Biochemist: The target is a helicase-like domain-containing protein of the Helitron type, from Bacteroidales.

Target sequence: MKMNGIEDFMTPQCMDIAQPNHGFFGYLLRCKCLSQEDVSGDFIFIDDGTDCFVRFPSVKSHREKIRTEWNARTGRYHDFFQGMLFYVNEDRIEDFADFMTDSPDEEIRQFLQRFMTEVRAAVQTDIPGIEPLYAVSHIGQLANDGGMQWPHIHILWGIKK

Starting minibinder: SSLFYNIPYNISRDQLLSLLDKISKLKKKDPENADKYEEAKKLVKKYIEIYDSNGGSLSYEEAKDFLRQIIYILYGVN

In silico complex, binder last:
């Protein structure tokens, strides 16, 4: 495997997200994308205690169903959320893109699971009681102005009621 | 192996101000716990002062300590 784990990422940006909402989840789940190529390398976190990810559904209506489920699940958490944004280090971008494009899903899932387990261990050591509830990997896309967006991972943290 | 220890909690001044507003809204919804929310607001204001005195940032330890304290005050979790 060419990817090591959390060390392949920049220092995360931590953001206080006052309330995750339908629009924000639409952004995370790429609900505006028109083709499966737009999301082909993206993965979504499964909140079942295993730190596992699965590949994004290529069908938009399936992502909209997940969006609806995320909106409903948010009520299980106190209204205090922390967002984290992990950008891939500049010198690892090509390795990350090749890995996410060329690797079998199982290898990608194992990498993402290891990444999440490492991040969770570090964050929960610092802030007991905080849990990851939503996460997605984005390979990155050209922005509307022609700029390249860096590949990154979003994690939203909350405190279970 | 010891690959990554310090996730910096980069908390901005705007995020601290936004949290003050959120706590004020929580107090309106739950006035029976007003003392708790006033304690939380005092903590946020303290950390805004620390942020400013540092020249516009919180250190890793300061941000970590803030998050632990505010979560404990608001929700009793530690």
């Amino acid at each position: 495997m060419k990817m090591n784990g959390i060390e392949d990422f920049m220092t995360p940006q931590c953001m206080d997200i006052a309330q995750p909402n339908h629009g924000f989840f639409g952004y995370l789940l790429r609900c505006k994308c028109l083709s499966q190529e737009d999301v082909s390398g993206d993965f979504i976190f499964i909140d079942d205690g295993t730190d596992c990810f699965v590949r994004f559904p290529s069908v938009k209506s399936h992502r909209e169903k997940i969006r609806t489920e995320w909106n409903a699940r948010t009520g299980r958490y106190h209204d205090f959320f922390q967002g984290m944004l992990f950008y891939v280090n500049e010198d690892r971008i090509e390795d990350f893109a090749d890995f996410m494009t060329d690797s079998p899903d199982e290898e990608i899932r194992q990498f993402l699971q290891r990444f999440m387990t490492e991040v969770r261990a570090a964050v929960q050591t610092d802030i007991p009681g905080i849990e990851p509830l939503y996460a997605v990997s984005h390979i990155g896309q050209l922005a509307n102005d022609g700029g390249m967006q860096w590949p990154h991972i979003h994690i939203l943290w909350g405190i279970k009621k | 192996s010891s690959l990554f220890y310090n996730i910096p909690y980069n908390i901005s001044r705007d995020q601290l101000l936004s949290l003050l507003d959120k706590i004020s809204k929580l107090k309106k919804k739950d006035p029976e716990n007003a003392d708790k929310y006033e304690e939380a607001k005092k903590l946020v204001k303290k950390y805004i002062e620390i942020y400013d005195s540092n020249g516009g940032s919180l250190s890793y330890e300061e941000a970590k300590d803030f998050l632990r304290q505010i979560i404990y005050i608001l929700y009793g979790v530690n």

Structural biologist: The structures and binding changes here all come from computational predictions, not measurements.

Biochemist: What happens with L67H and L74F together?

Structural biologist: Predicted affinity falls sharply against the starting design, our baseline. In helix 3, the binder's Leu67 rests against target Phe80 and Ile127. Histidine instead meets target Tyr87 and His152 in a different pose, hydrogen-bonding to the tyrosine. Position 74 makes no lasting contact either way. Losing the hydrophobic leucine may be responsible, but the mutations are not separated.

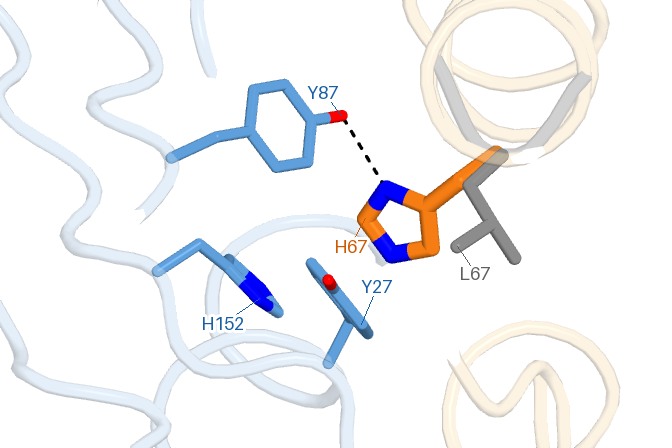
L67H near target Tyr87 and His152, with the old binder laid onto the new pose, the old side chain gray, the new one orange and target residues blue. These views use one predicted model apiece and draw its polar contacts as dashes; the discussion ignores those that don't recur across predictions.

Biochemist: And R68Y, next door?

Structural biologist: It scores far below the baseline. The binder's Arg68 hydrogen-bonds to the backbone of target Thr125 and Asp126, and with tyrosine no reliable pose emerges. Arginine's flexible reach and several donors suit backbone carbonyls, which a rigid phenol probably cannot serve as well.

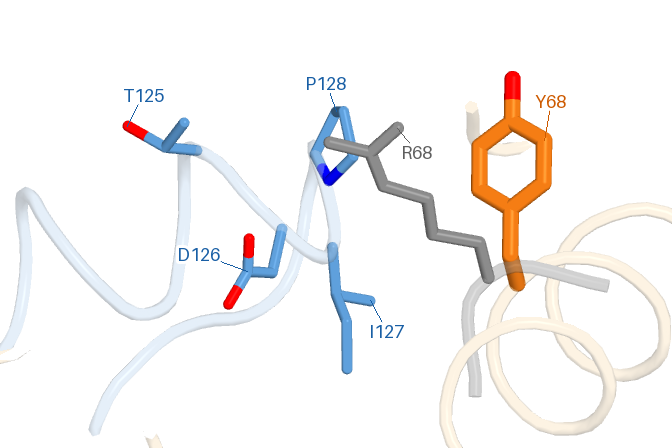
R68Y with target Thr125, Asp126, Ile127 and Pro128.

Biochemist: What about I71R, a turn further along?

Structural biologist: A large predicted loss, with the binder's placement left uncertain. Its Ile71 sits against target Phe80 and Ile159, and that greasy surface likely offers nothing to offset burying a charge.

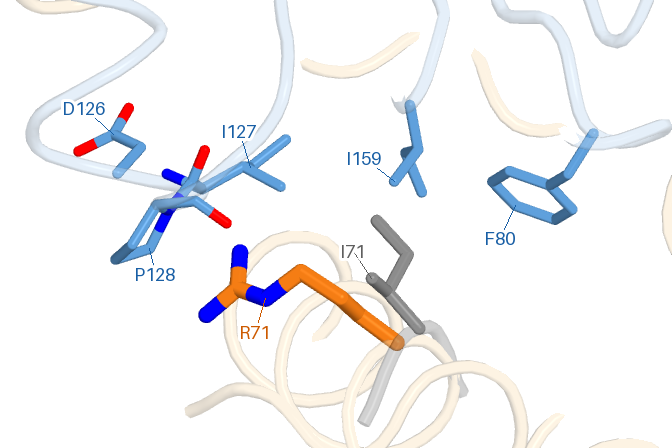
I71R laid onto the earlier pose, near target Phe80, Ile127 and Ile159.

Biochemist: How does L67N fare?

Structural biologist: Predicted affinity drops steeply, and no convincing complex forms. Asparagine is close to leucine in size but polar, suggesting that target Phe80 and Ile127 need a hydrophobic partner here.

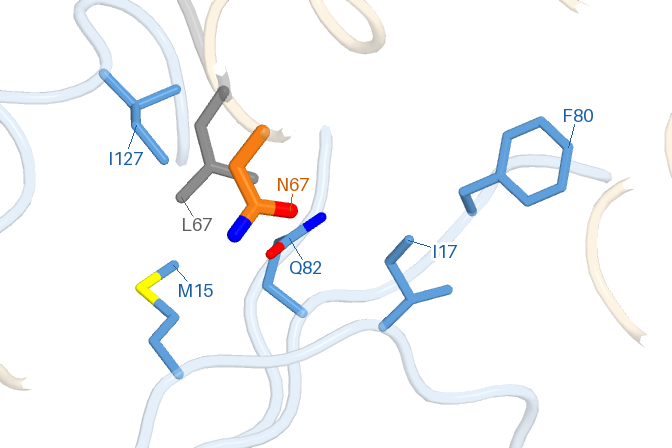
L67N with target Phe80, Gln82 and Ile127.

Biochemist: Suppose we combine L19G and K64Q?

Structural biologist: That design scores far below the baseline, with no trustworthy pose. The binder's Leu19, in helix 1, covers target Phe80, while its Lys64, in helix 3, lies along target Asp126. Glycine removes a hydrophobic side chain and can loosen a helix, and glutamine removes a positive charge. Either could matter.

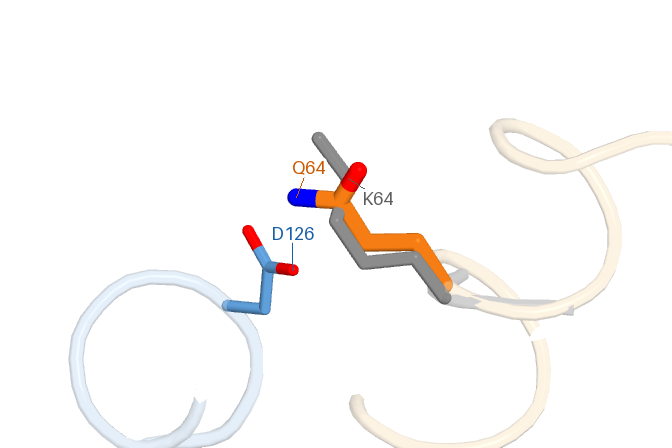
K64Q laid onto the earlier pose, beside target Asp126.

Biochemist: What does K22F do in helix 1?

Structural biologist: Predicted affinity is essentially unchanged. The binder's Lys22 hydrogen-bonds to the backbone of target Ala18, whereas phenylalanine leans on target Asp79. The exchange appears neutral, so the baseline keeps lysine.

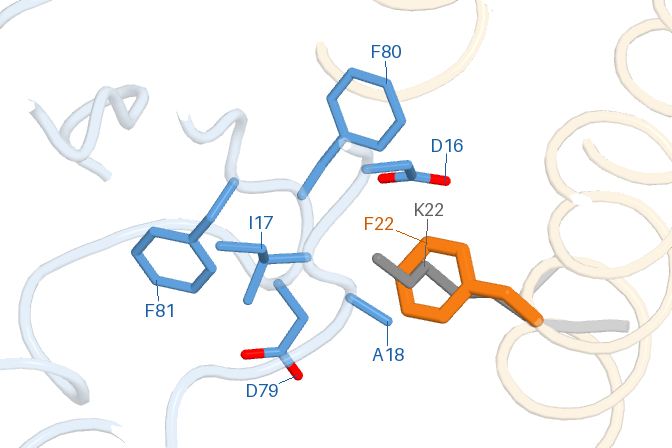
K22F with target Ala18, Asp79 and Phe80.

Biochemist: And Y9L, in the N-terminal loop?

Structural biologist: It brings a predicted loss. The binder's Tyr9 contacts target Met84, Asp126 and Ile127 and hydrogen-bonds to the aspartate. Leucine retains only Ile127, although binder Arg68 picks up target Pro128. The ring's reach and its hydroxyl both plausibly contribute.

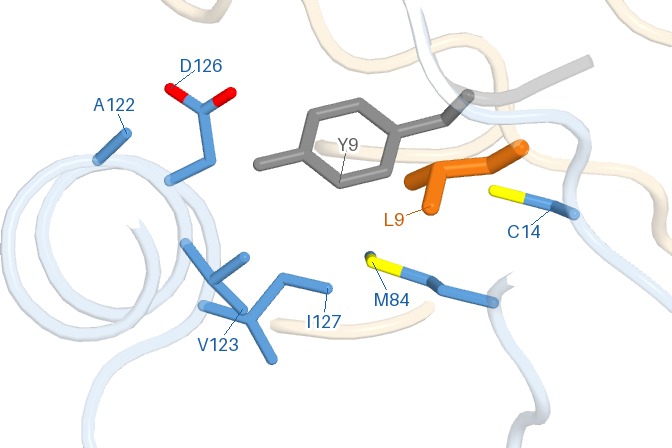
Y9L with target Met84, Asp126 and Ile127.

Biochemist: What about Y60R, in helix 3?

Structural biologist: Predicted affinity rises, and this becomes the baseline. The binder's Tyr60 touches and hydrogen-bonds to target Asp126, while arginine forms a salt bridge with it. Charge pairing probably suits that carboxylate better, even though binder Pro8 loses contact with target Pro12.

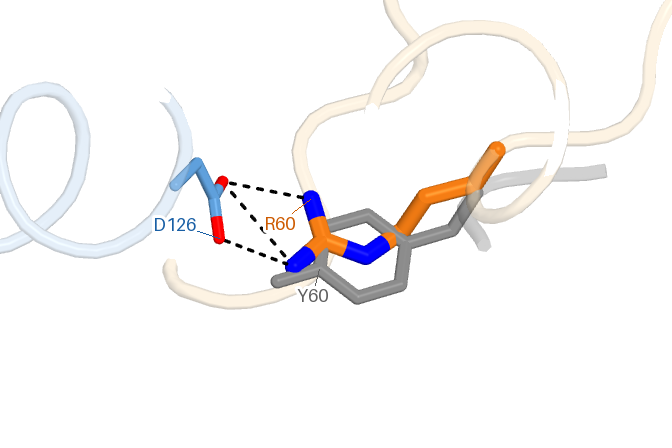
Y60R beside target Asp126.

Biochemist: With Arg60 in place, how does P8Q do?

Structural biologist: It scores level with the baseline and is not kept. The binder's loop residue Pro8 rests on target Thr11. Glutamine only grazes target Thr11, Pro12 and Cys14, while binder Ile7 gains target Val123. Proline seems dispensable here.

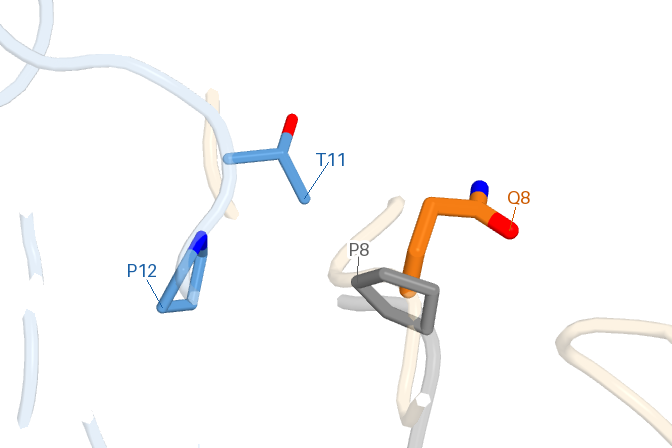
P8Q with target Thr11 and Pro12.

Biochemist: And Y5S, in the same loop?

Structural biologist: There is no appreciable predicted change, so tyrosine stays. The binder's Tyr5 contacts target Ile6 and Ala122, and serine makes no persistent contact. Binder Leu3 and Phe4 gain target Glu7 and Phe115, respectively, which may compensate.

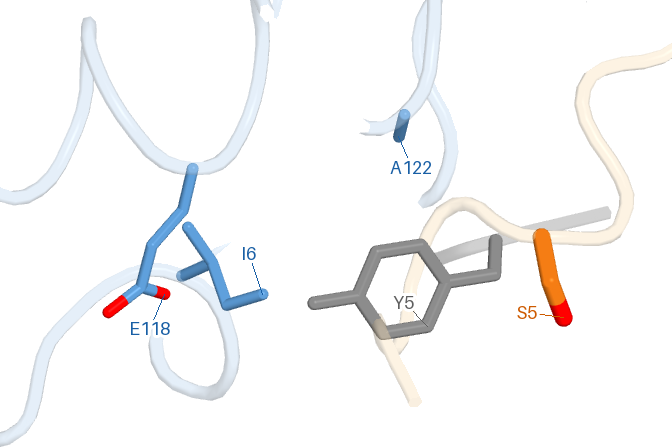
Y5S with target Ile6, Glu118 and Ala122.

Biochemist: What comes of Q15D with K64I?

Structural biologist: A predicted gain, and both join Arg60 in the baseline. In helix 1, the binder's Gln15 touches target Asp16, and aspartate puts a like charge nearby, which would ordinarily be unfavorable. Ile64 lies against target Asp126 as lysine does. Binder Leu19 also gains target Ile17, and binder Arg68 gains target Pro128. That added packing may help, but neither mutation can be credited alone.

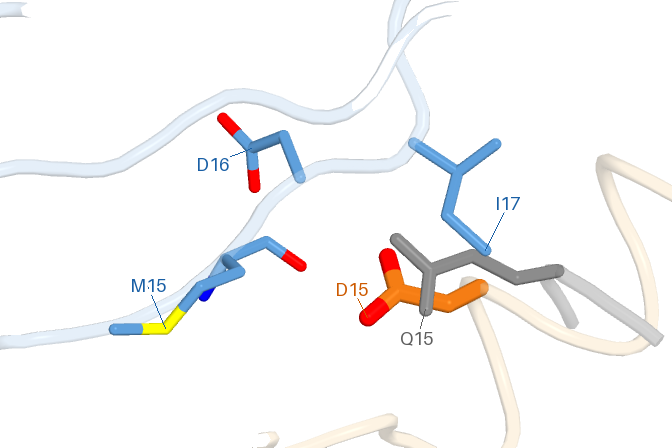
Q15D with target Met15, Asp16 and Ile17.

Biochemist: How about I7L and N78R, near opposite ends of the binder?

Structural biologist: Predicted affinity falls a long way, and the pose becomes unreliable. In the baseline, binder Ile7 meets target Pro12, and binder Asn78 just brushes target Pro128. One mutation alters branching and the other adds a long, charged side chain, but these modest contacts do not explain so large a loss.

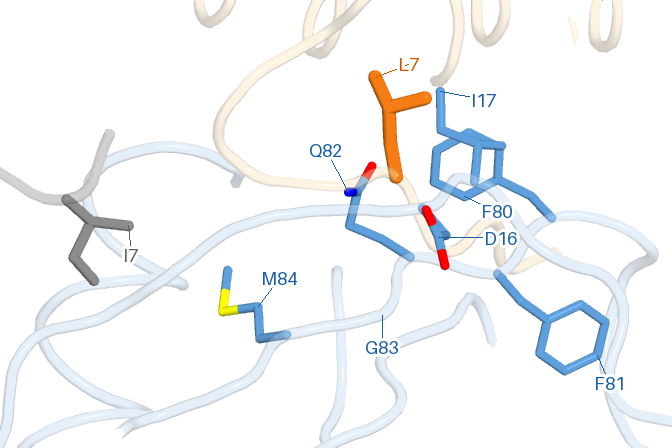
I7L laid onto the earlier pose, with target Ile17, Phe80, Gln82 and Met84.

Biochemist: And I70T with I71V?

Structural biologist: The pair scores below the baseline. Binder position 70 skims target Phe80 either way, and Val71 keeps isoleucine's partners, target Phe80 and Ile159. Binder Tyr75 loses target Ile159, while binder Tyr5 gains target Ile6. Both replacements are smaller, so thinner hydrophobic packing is a reasonable guess, with the share of each unknown.

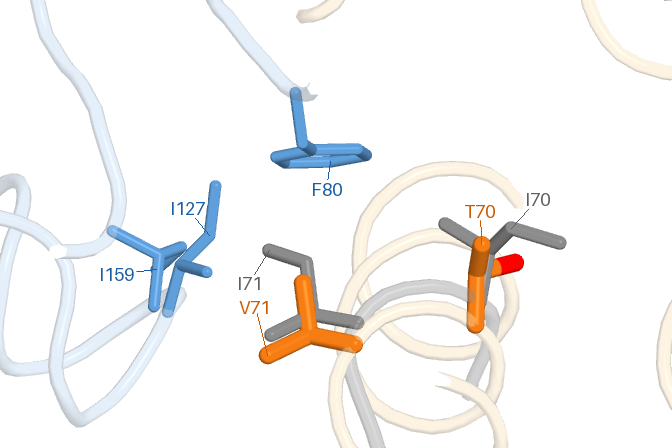
I70T and I71V with target Phe80, Ile127 and Ile159.

Biochemist: What if Y9M accompanies R68Y?

Structural biologist: The predicted loss is large, with no dependable pose. This removes the side chains behind binder Tyr9's hydrogen bond to target Asp126 and binder Arg68's bonds to the target backbone at Thr125 and Asp126. R68Y alone is similarly damaging in the starting design, so methionine's part is unclear.

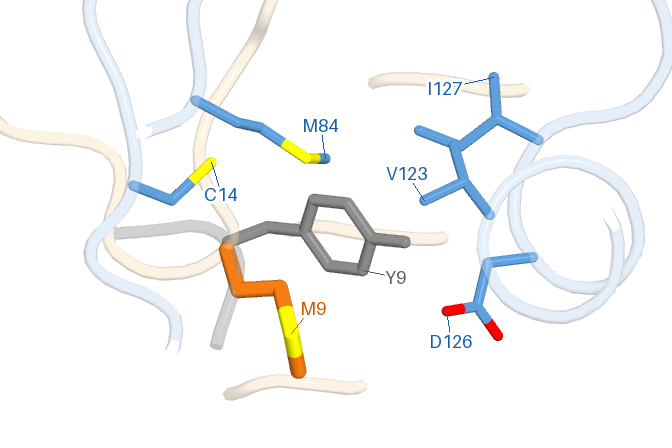
Y9M laid onto the earlier pose, near target Met84, Asp126 and Ile127.

Biochemist: How do N10M and I64R fare?

Structural biologist: Predicted affinity falls. The binder's loop residue Asn10 lightly touches target Cys14 and Met15, and methionine reaches only Cys14. Arg64, like isoleucine, lies against target Asp126, without forming a salt bridge. Binder Ile7 and Arg68 gain target Val123 and Asp126, but binder Phe4, Arg68 and Tyr75 lose target Phe86, Pro128 and Ile159, respectively. That lost packing may explain the result, and either mutation could cause it.

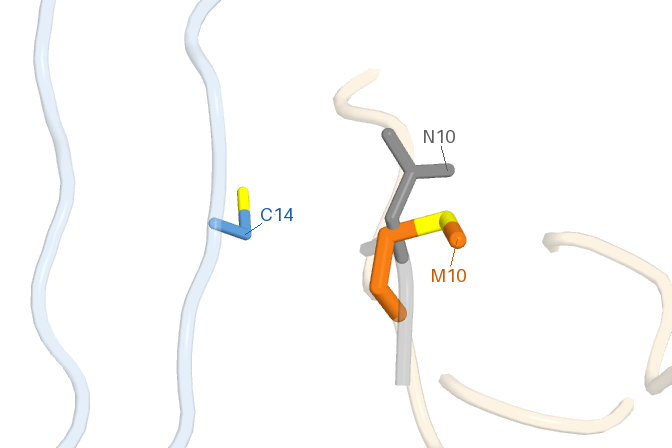
N10M beside target Cys14.

Biochemist: What about reversing a charge with K29E?

Structural biologist: It scores about the same, and the baseline stands. Neither side chain at this helix 1 position holds a contact with the target, which likely explains the tolerance, though binder Leu19 loses target Ile17.

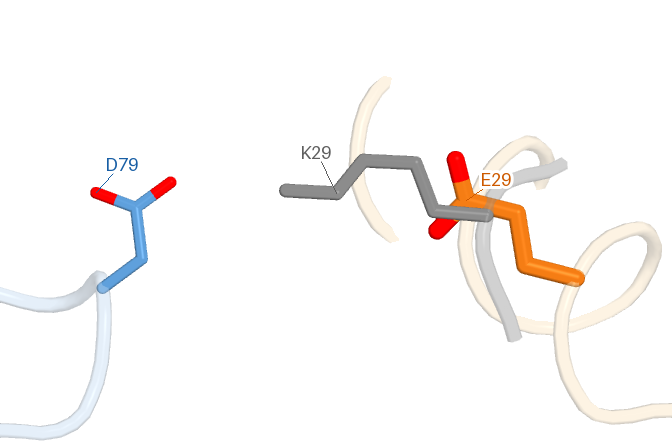
K29E with target Asp79.

Biochemist: And L67V?

Structural biologist: It scores below the baseline. The binder's Leu67 and its valine replacement both contact target Ile127, so the contacts alone give no reason. Valine is shorter and less suited to helices. Alongside the asparagine result, this suggests that both hydrophobicity and shape matter.

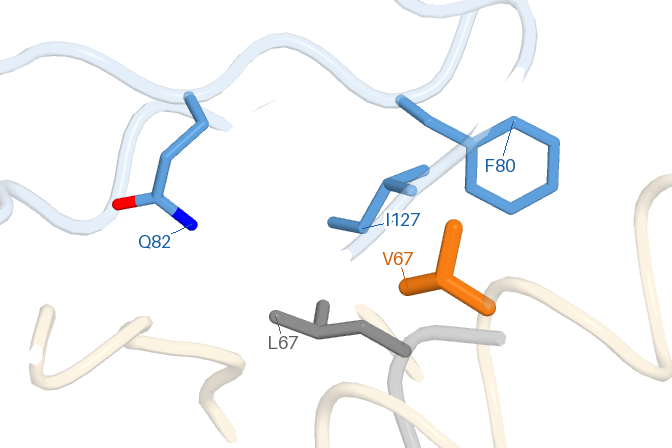
L67V with target Phe80, Gln82 and Ile127.

Biochemist: What does Y75V do, toward the end of helix 3?

Structural biologist: It gives a predicted loss. The binder's Tyr75 spans target His78, Phe80 and Ile159, and valine misses Phe80. Binder Arg68 and Val77 also lose target Pro128 and Gly129. The broad ring probably helps seat this end of the helix.

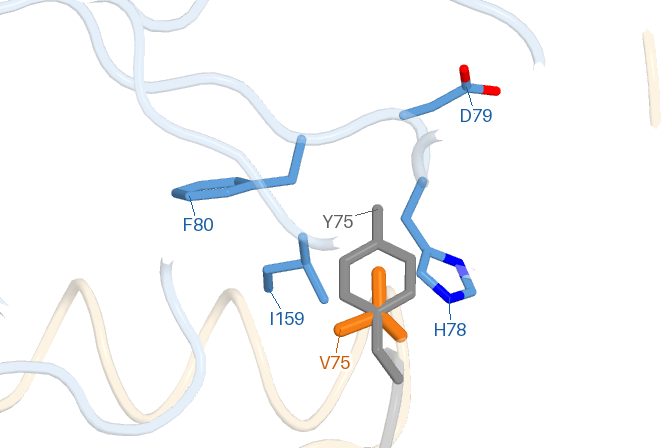
Y75V with target His78, Phe80 and Ile159.

Biochemist: What about R60Y, restoring the original residue?

Structural biologist: Predicted affinity falls sharply. The binder's salt bridge to target Asp126 gives way to a hydrogen bond, and the pose shifts. Binder Asp15 moves away from target Asp16, while binder Leu19 and Arg68 lose target Ile17 and Pro128. Arginine is thus favored with or without Asp15 and Ile64, perhaps because its salt bridge holds the binder in position.

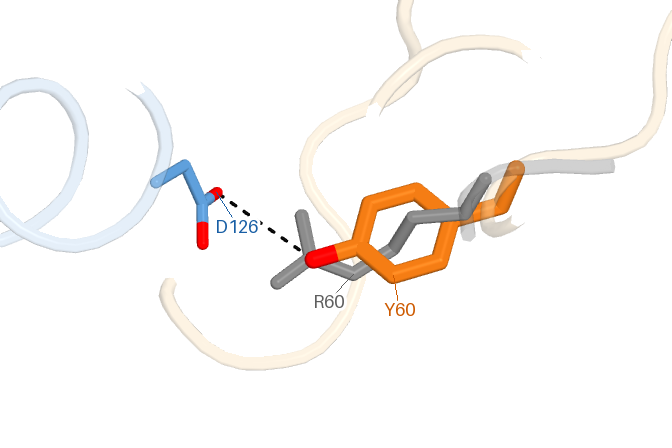
R60Y beside target Asp126.

Biochemist: Which design is best overall?

Structural biologist: The one carrying Q15D, Y60R and K64I. It scores far above the start, and its predicted interface is confident.

Final sequence: SSLFYNIPYNISRDDLLSLLDKISKLKKKDPENADKYEEAKKLVKKYIEIYDSNGGSLSREEAIDFLRQIIYILYGVN

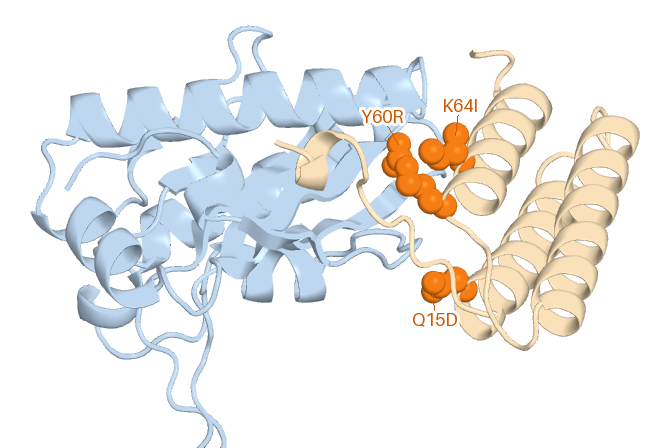
The final complex, with the target pale blue, the binder pale orange and side chains that differ from the start as orange spheres.

Biochemist: So what does this target want from a binder?

Structural biologist: The predictions favor polar partners around target Asp126, next to hydrophobic packing. On the binder, that means Arg60 for the salt bridge, Arg68 for the target backbone at Thr125 and Asp126, and Tyr9 to hydrogen-bond to the aspartate while covering target Met84 and Ile127. Helix 3 should present substantial hydrophobic side chains: Leu67 against target Ile127, Ile71 against target Phe80 and Ile159, and Tyr75 across those two and target His78.

Binder positions 5, 8, 22 and 29 tolerate the replacements tried. Asp15 and Ile64 are favored as a pair, which is no general argument for putting like charges together. The predictions argue against polar or smaller residues at binder position 67, arginine at 71, trimming the rings at 9 or 75, and replacing Arg60 or Arg68 with tyrosine.